Scientist: The target is thiopurine S-methyltransferase, with this sequence: MDTDFWLQRWQDGQTGFHQDEVMPLLQKHWPALQLPAHARVLVPLCGKTLDLHWLAAQGHRVLGVEISPLAVTQFFDDAGLQPQRHTSRAGEHCIAGPIEIICGDAFTLDASVLGDCTAVYDRAALVALPAALRQRYLETVYARLPAGCRGLLITLDYPQAEKAGPPFSVDAAEVHALFGTQWKVQELEHRDILDQEPRFRADGVTALSTGVYRLQRD

The starting design is a 64-residue minibinder: MTFTEMFPDVDEDTIEEILSFLAFYFVASYQGGNMTEEEGKEYLEEMEELAESRGLEIEDFFPR

In silico complex, binder last:
Amino acid sequence: MDTDFWLQRWQDGQTGFHQDEVMPLLQKHWPALQLPAHARVLVPLCGKTLDLHWLAAQGHRVLGVEISPLAVTQFFDDAGLQPQRHTSRAGEHCIAGPIEIICGDAFTLDASVLGDCTAVYDRAALVALPAALRQRYLETVYARLPAGCRGLLITLDYPQAEKAGPPFSVDAAEVHALFGTQWKVQELEHRDILDQEPRFRADGVTALSTGVYRLQRD
Amino acid sequence: MTFTEMFPDVDEDTIEEILSFLAFYFVASYQGGNMTEEEGKEYLEEMEELAESRGLEIEDFFPR
């Protein structure tokens, strides 16, 4: 296989997806969930996000899930942490203090892993999925979270015909359709962000908003 | 741990869904600046190894 060909194909896509800081919308809206300090928080498709550190600083136990072993290694190296490691059917578990990252596929995690996650923070996973996989994601990961689980979901809303994802557009109507049978959904904020996203504008996107939702499983 | 080591006992429908997800993950991460060129090469090589072990081609899972 010619990896240079594939890297070249995708090379010009620099966007604001990478974050060198804790997500401001997380910091702003997380208190609305009114979680106890030791709540176990699932962060699917966590990458190298600094948000895990912020959530741990709130007193939470953090469970990240990330498919890329390189991203997991870089997360702990950047933090100056040496995780303890063990393997289960779910993948490789890397644990340092209040932060655990499972290097594996979130779709395969069962209730033995997810069943004590009383909170979820989803800023990267839902928008990474093409429409065909979003329903399965709800029927697996979210369906395996316990009753009473509270969540913060952050999405993008833009005309999907103007730019192919990922990240994909998941507007408020779709959020309500995906979650509304078993989750209470409340929109906390809807903000126009096109001016802060020059790559989207350069690609011809005419409108771009972020949506922030509080979720609660019945 | 490589992708092949992470997914040793998945059926044919599940492996294709995994590869589809890995392809979309790669595009989002690489275009988003969350993946260096070196990380991208290793990711694609591991993805190819997984696909070939199951008689599949990674090209089939990327948008044209």

How does it sit on the target?

Colleague: The predictions cannot place it with confidence. Every structure and outcome here is computed, and none is measured. Each mutant is compared with the template, meaning the best design so far.

Scientist: How does E17M/N34D affect the predicted favourability of binding?

Colleague: It goes up greatly, and this becomes the template. A pose emerges in which M17, in the binder's first helix, lies against target F107, L129, L133, R136 and Y137. That largely hydrophobic patch plausibly suits methionine better than glutamate. In a binder loop, D34 forms a salt bridge with target K48 and a backbone hydrogen bond to Q74. The mutations arrive together, so neither can take the credit.

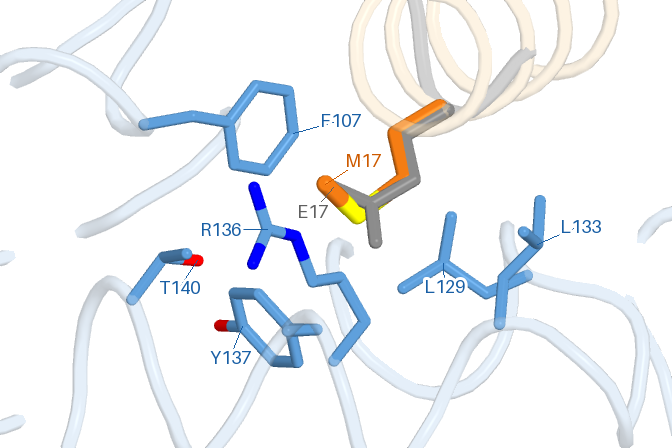
E17M by target F107, L129, L133, R136 and Y137, with the old binder laid onto the new pose, the old side chain gray, the new one orange and target residues blue. These views use one predicted model apiece and draw its polar contacts as dashes; the text goes by what most predictions agree on, which may be fewer bonds.

Scientist: Does D13E make this a weaker predicted binder?

Colleague: No, a stronger one, and it is carried forward. In the first helix, D13 rests against target R136. The longer E13 keeps that contact and adds a salt bridge, while binder Q31 loses touch with target R199. The short aspartate may fit this spot poorly, though the bridge need not be the cause of the gain.

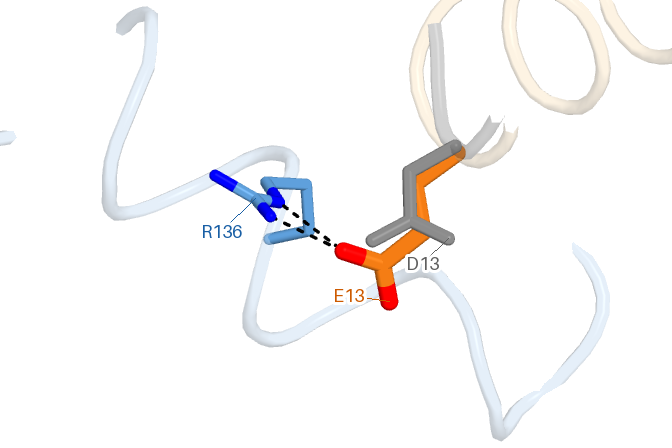
D13E beside target R136.

Scientist: Is modelled binding enhanced by M6S/E48Y?

Colleague: No, diminished, so the template stays. Loop residue M6 lies on target P69, whereas the small serine finds no lasting contact. In the second helix, Y48 still touches target M1 but lacks glutamate's hydrogen bond to its backbone. Either loss could be responsible.

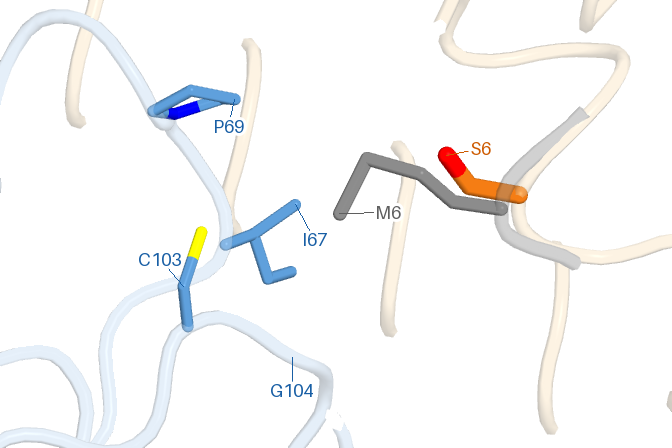
M6S near target I67 and P69.

Scientist: Should I expect Y25R/R64S to leave binding intact, or change it?

Colleague: Expect a change for the better, making this the template. In the first helix, Y25 lies against target G47, S68 and A71. R25 keeps S68, forms a salt bridge with E66 and hydrogen-bonds to the L45 backbone, although binder F24 loses target F17. The binder's terminal residue only grazes the target either way. I suspect arginine's fit to this polar site, but the mutations are not separated.

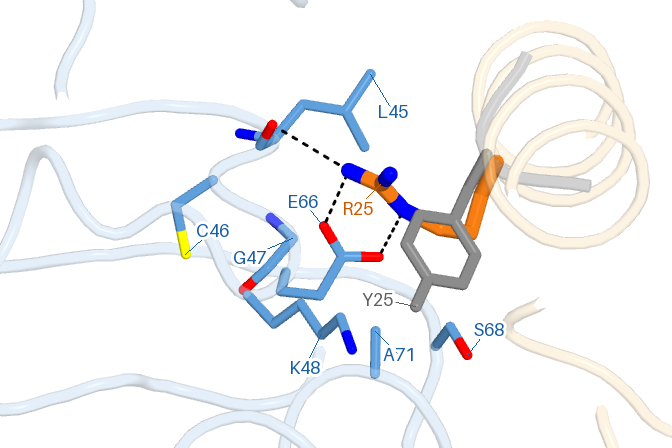
Y25R among target L45, E66, S68 and A71.

Scientist: Claim: T14I/F62L is a better predicted binder than the template. Agree or disagree?

Colleague: Disagree; it's about equal, and is not kept. In the first helix, I14 adds target T108 to threonine's contact with F107. In the tail loop, L62 holds target W6 but loses phenylalanine's contact with W10. Binder S64 gains a backbone hydrogen bond to target R9, and binder K41 loses target T3. These shifts may cancel, or each may matter little.

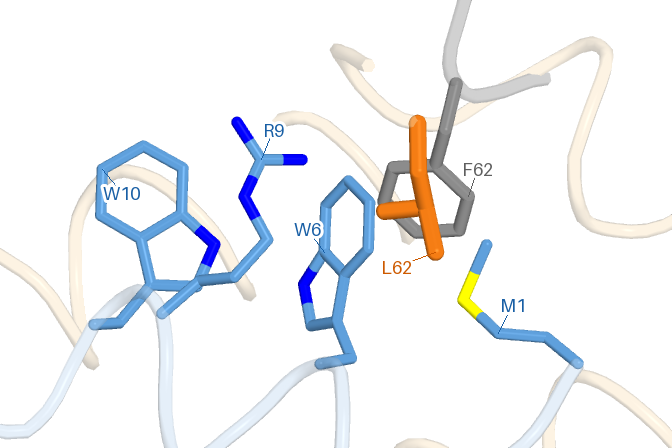
F62L beside target W6 and W10.

Scientist: Does F24V/Y30W reduce the predicted affinity?

Colleague: No, it leaves it about as is, and the template stands. Both sit in the first helix. The smaller V24 keeps target A128 and P166 but gives up L45, A124 and P167. W30 stays on target L7 and W10, trading Q11 for a hydrogen bond to the L7 backbone. New contacts from binder E13, P63 and S64 may help offset the lost packing.

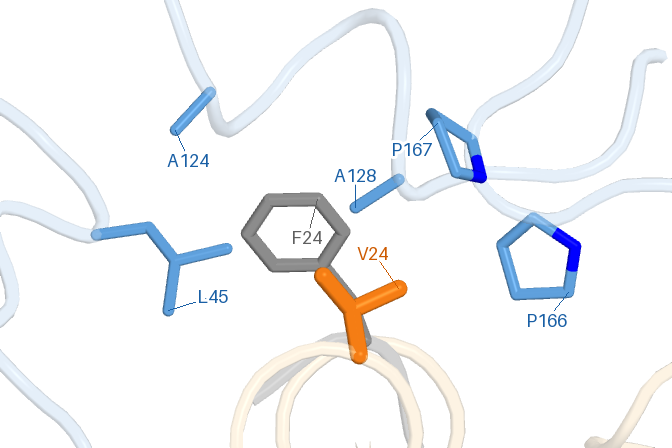
F24V among target L45, A124, A128, P166 and P167.

Scientist: How does E45D/F62Y affect the computed favourability of binding?

Colleague: It is essentially unaffected, so neither is adopted. Binder position 45, in the second helix, only brushes target T3 with either acid. Y62 keeps an aromatic ring against target W6 and W10, as F62 does. Binder K41 loses target T3 at no evident cost.

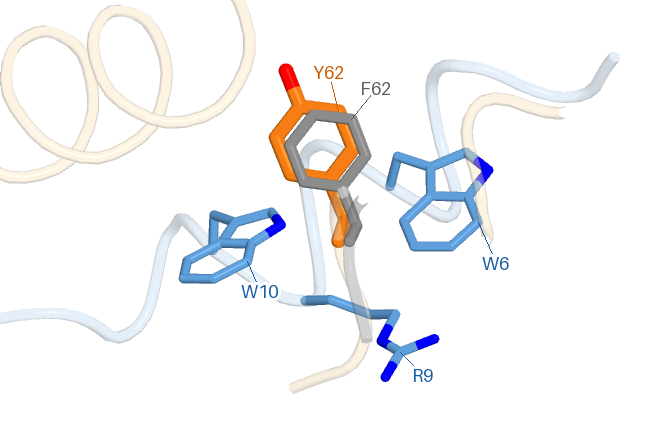
F62Y beside target W6, R9 and W10.

Scientist: Does F21M weaken predicted binding?

Colleague: No, binding is about unchanged, and F21 stays. From the first helix, its ring nestles among target L45, I67, F107, A125, A128 and L129. Methionine loses I67 and A128 but keeps the rest. A flexible hydrophobic side chain apparently fills this pocket well enough.

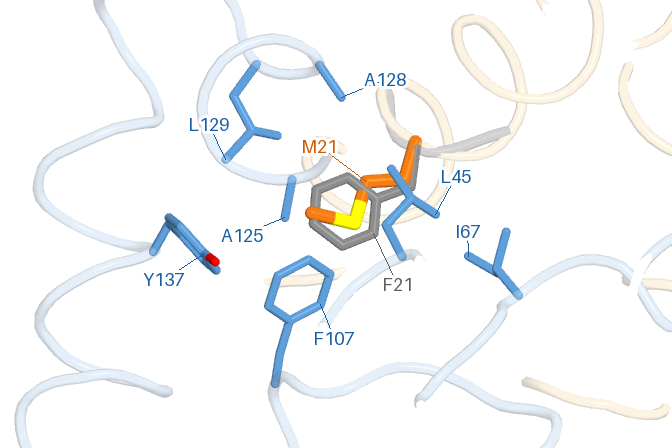
F21M among target L45, I67, F107, A125, A128 and L129.

Scientist: Does E59L/P63V enhance binding in the predictions?

Colleague: No, it is essentially unaltered, and the template holds. Both are in the tail loop. L59 rests on target W6, just as glutamate does. P63 touches target A164 and makes a backbone hydrogen bond to R9, whereas V63 merely skims A164, G165 and F168. Binder S20 gains packing against target L129. That hydrogen bond seems dispensable here.

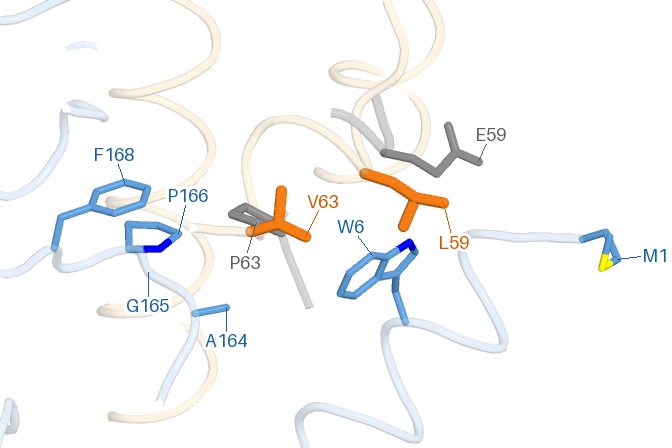
E59L/P63V near target W6, A164, G165 and F168.

Scientist: Should I expect E13A/F21M to preserve binding, or change it?

Colleague: Expect it to stay about the same, so we keep the template. A13 still touches target R136 but cannot form the salt bridge, and M21 again loses target I67 and A128. Since F21M alone is neutral, the bridge appears to add little. The contacts therefore don't fully explain why glutamate beats aspartate.

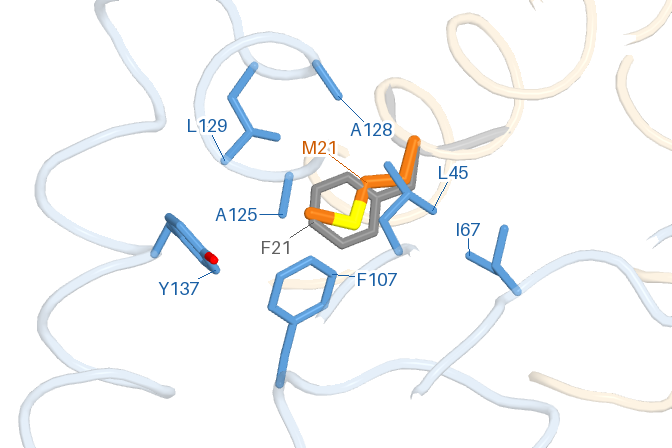
F21M near target L45, F107, A125 and L129.

Scientist: Claim: S20K/P63E is predicted to outperform the template. Do you agree?

Colleague: I disagree; it is predicted to bind worse, and is dropped. In the first helix, S20 lightly touches target A128, L129, P130 and L133, while K20 settles on P130 only. E63 loses proline's contacts with target R9 and A164 and finds no steady replacement. A charge may be unwelcome at either site, particularly beside the nonpolar residues around binder position 20, but this pair cannot tell us which.

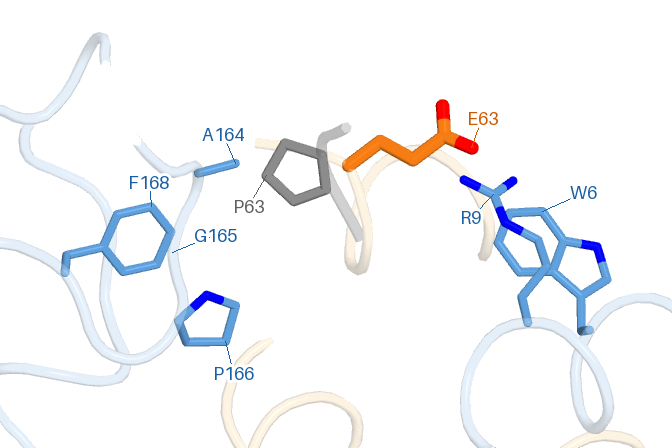
P63E near target R9, A164 and P166.

Scientist: Does D34Q lower the computed affinity?

Colleague: No, it stays about level, and D34 remains. In that loop, neutral glutamine loses the salt bridge to target K48, yet still lies against it and keeps the backbone hydrogen bond to Q74. So the negative charge seems unnecessary.

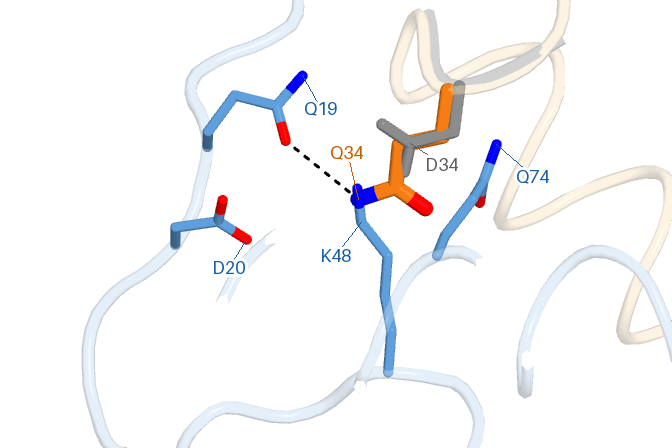
D34Q beside target K48 and Q74.

Scientist: What does R25Y/S64N do to the predicted favourability of binding?

Colleague: It goes down, so the template is retained. Tyrosine returns to target G47, S68 and A71, forfeiting the E66 salt bridge and the hydrogen bond to the L45 backbone. Binder F24 also trades target L45 for F17. N64, like serine, hardly engages the target. This strengthens the case for R25, although position 64 again changes alongside it.

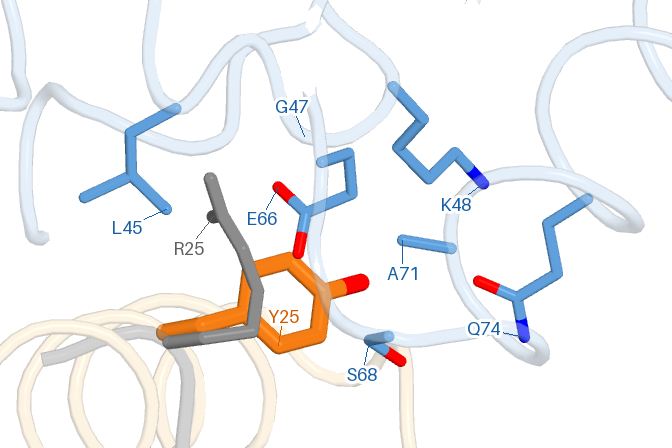
R25Y among target L45, G47, E66, S68 and A71.

Scientist: Does M6E/F61Q make a weaker binder in the model?

Colleague: Yes, weaker, and it is set aside. E6 leaves target P69 and only grazes I67. In the tail loop, binder position 61 is marginal to target P166 before and after. Binder E39 and K41 lose target L70 and T3, respectively, while binder Q31 gains target T15. Both polar replacements of M6 come in poorer mutants, suggesting that its hydrophobic contact matters, though neither is tested alone.

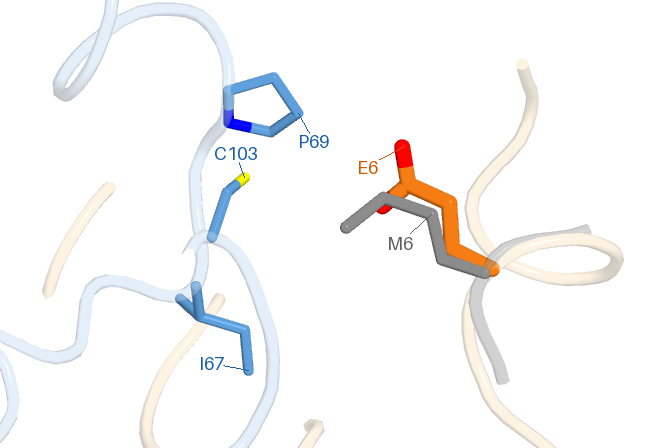
M6E near target I67, P69 and C103.

Scientist: Is predicted binding enhanced by E13L/E37Q?

Colleague: No, it is much the same, and the template stays. L13 rests against target R136 without a salt bridge, again suggesting that charge is optional there. In the second helix, Q37 removes a negative charge near target D4 and brushes L7, while binder K41 loses target T3. Relieving that possible repulsion brings no net benefit.

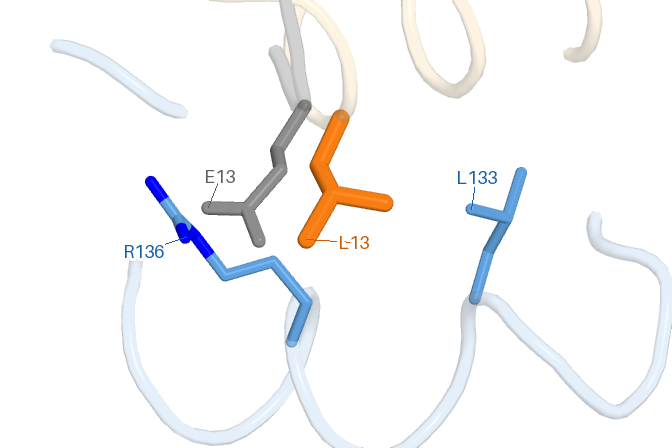
E13L beside target L133 and R136.

Scientist: Would you expect M17L/P63W to leave binding intact?

Colleague: Yes, it is predicted to stay roughly intact, so neither is taken up. L17 touches the same target residues as methionine, consistent with a patch that accepts either nonpolar chain. W63 gives up proline's backbone hydrogen bond and contact with target A164, lying instead against R9 and W10. Binder F21 also reaches target Y137.

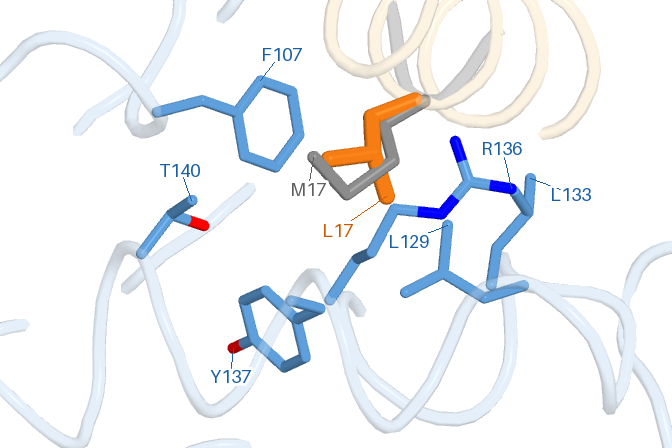
M17L among target F107, L129, L133, R136 and Y137.

Scientist: Claim: F24M/F61Y beats the template in predicted binding. Agree or disagree?

Colleague: Disagree; they are about equal, and the template remains. M24 loses target A124 but preserves the ring's contacts with L45, A128, P166 and P167. Y61 stays at the fringe of target P166, and binder P63 gains target W10. As with valine, position 24 seems to manage without an aromatic ring.

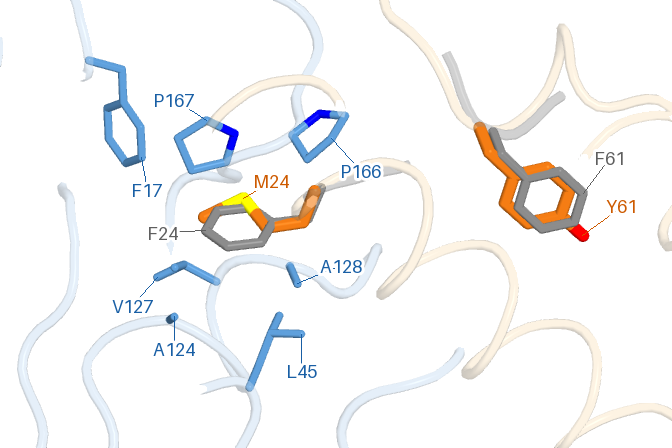
F24M/F61Y near target L45, A124, A128, P166 and P167.

Scientist: Does V27S reduce the modelled affinity?

Colleague: No, it leaves it about as is, and V27 is retained. This first-helix position touches target W10 with either side chain, and binder K41 loses target T3. Valine's hydrophobicity seems to contribute little, perhaps because binder F26, Y30 and F62 also cover W10.

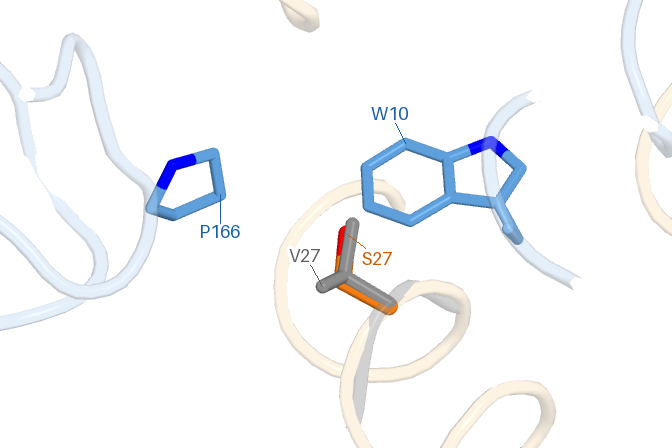
V27S beside target W10 and P166.

Scientist: Which design is best overall?

Colleague: The one carrying D13E/E17M/Y25R/N34D/R64S. It is predicted to bind far better than the start, with a confidently placed interface. Its sequence is: MTFTEMFPDVDEETIEMILSFLAFRFVASYQGGDMTEEEGKEYLEEMEELAESRGLEIEDFFPS

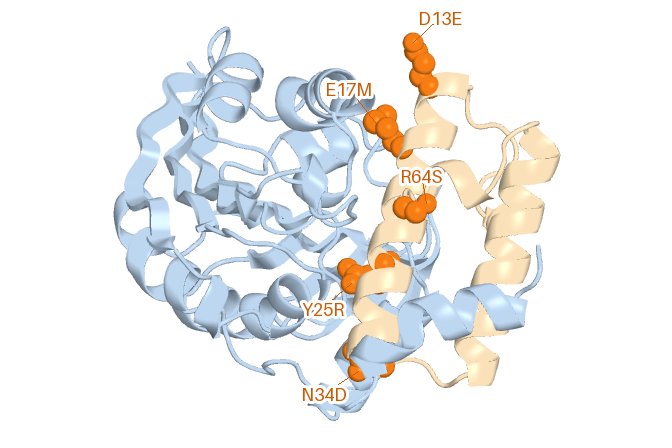
The whole final complex, with the target pale blue, the binder pale orange and side chains that differ from the start as orange spheres.

Scientist: What does this target want from a binder?

Colleague: The predictions favor a helix with a hydrophobic face: methionine or leucine at binder position 17 against target F107, L129 and L133, phenylalanine or methionine at 21 in the neighbouring pocket, and a nonpolar residue at 24 by target A128 and P166. Binder aromatics at 26, 30 and 62 cover the target's helix around W6, L7 and W10, with some latitude at 30 and 62.

They also favor R25 facing target E66 and the L45 backbone, and M6 on target P69, although that evidence comes from paired mutations. The salt bridges at binder positions 13 and 34 appear optional.

Avoid aspartate at binder position 13 and, more tentatively, glutamate at 17, tyrosine at 25, serine or glutamate at 6, and the combination of lysine at 20 with glutamate at 63.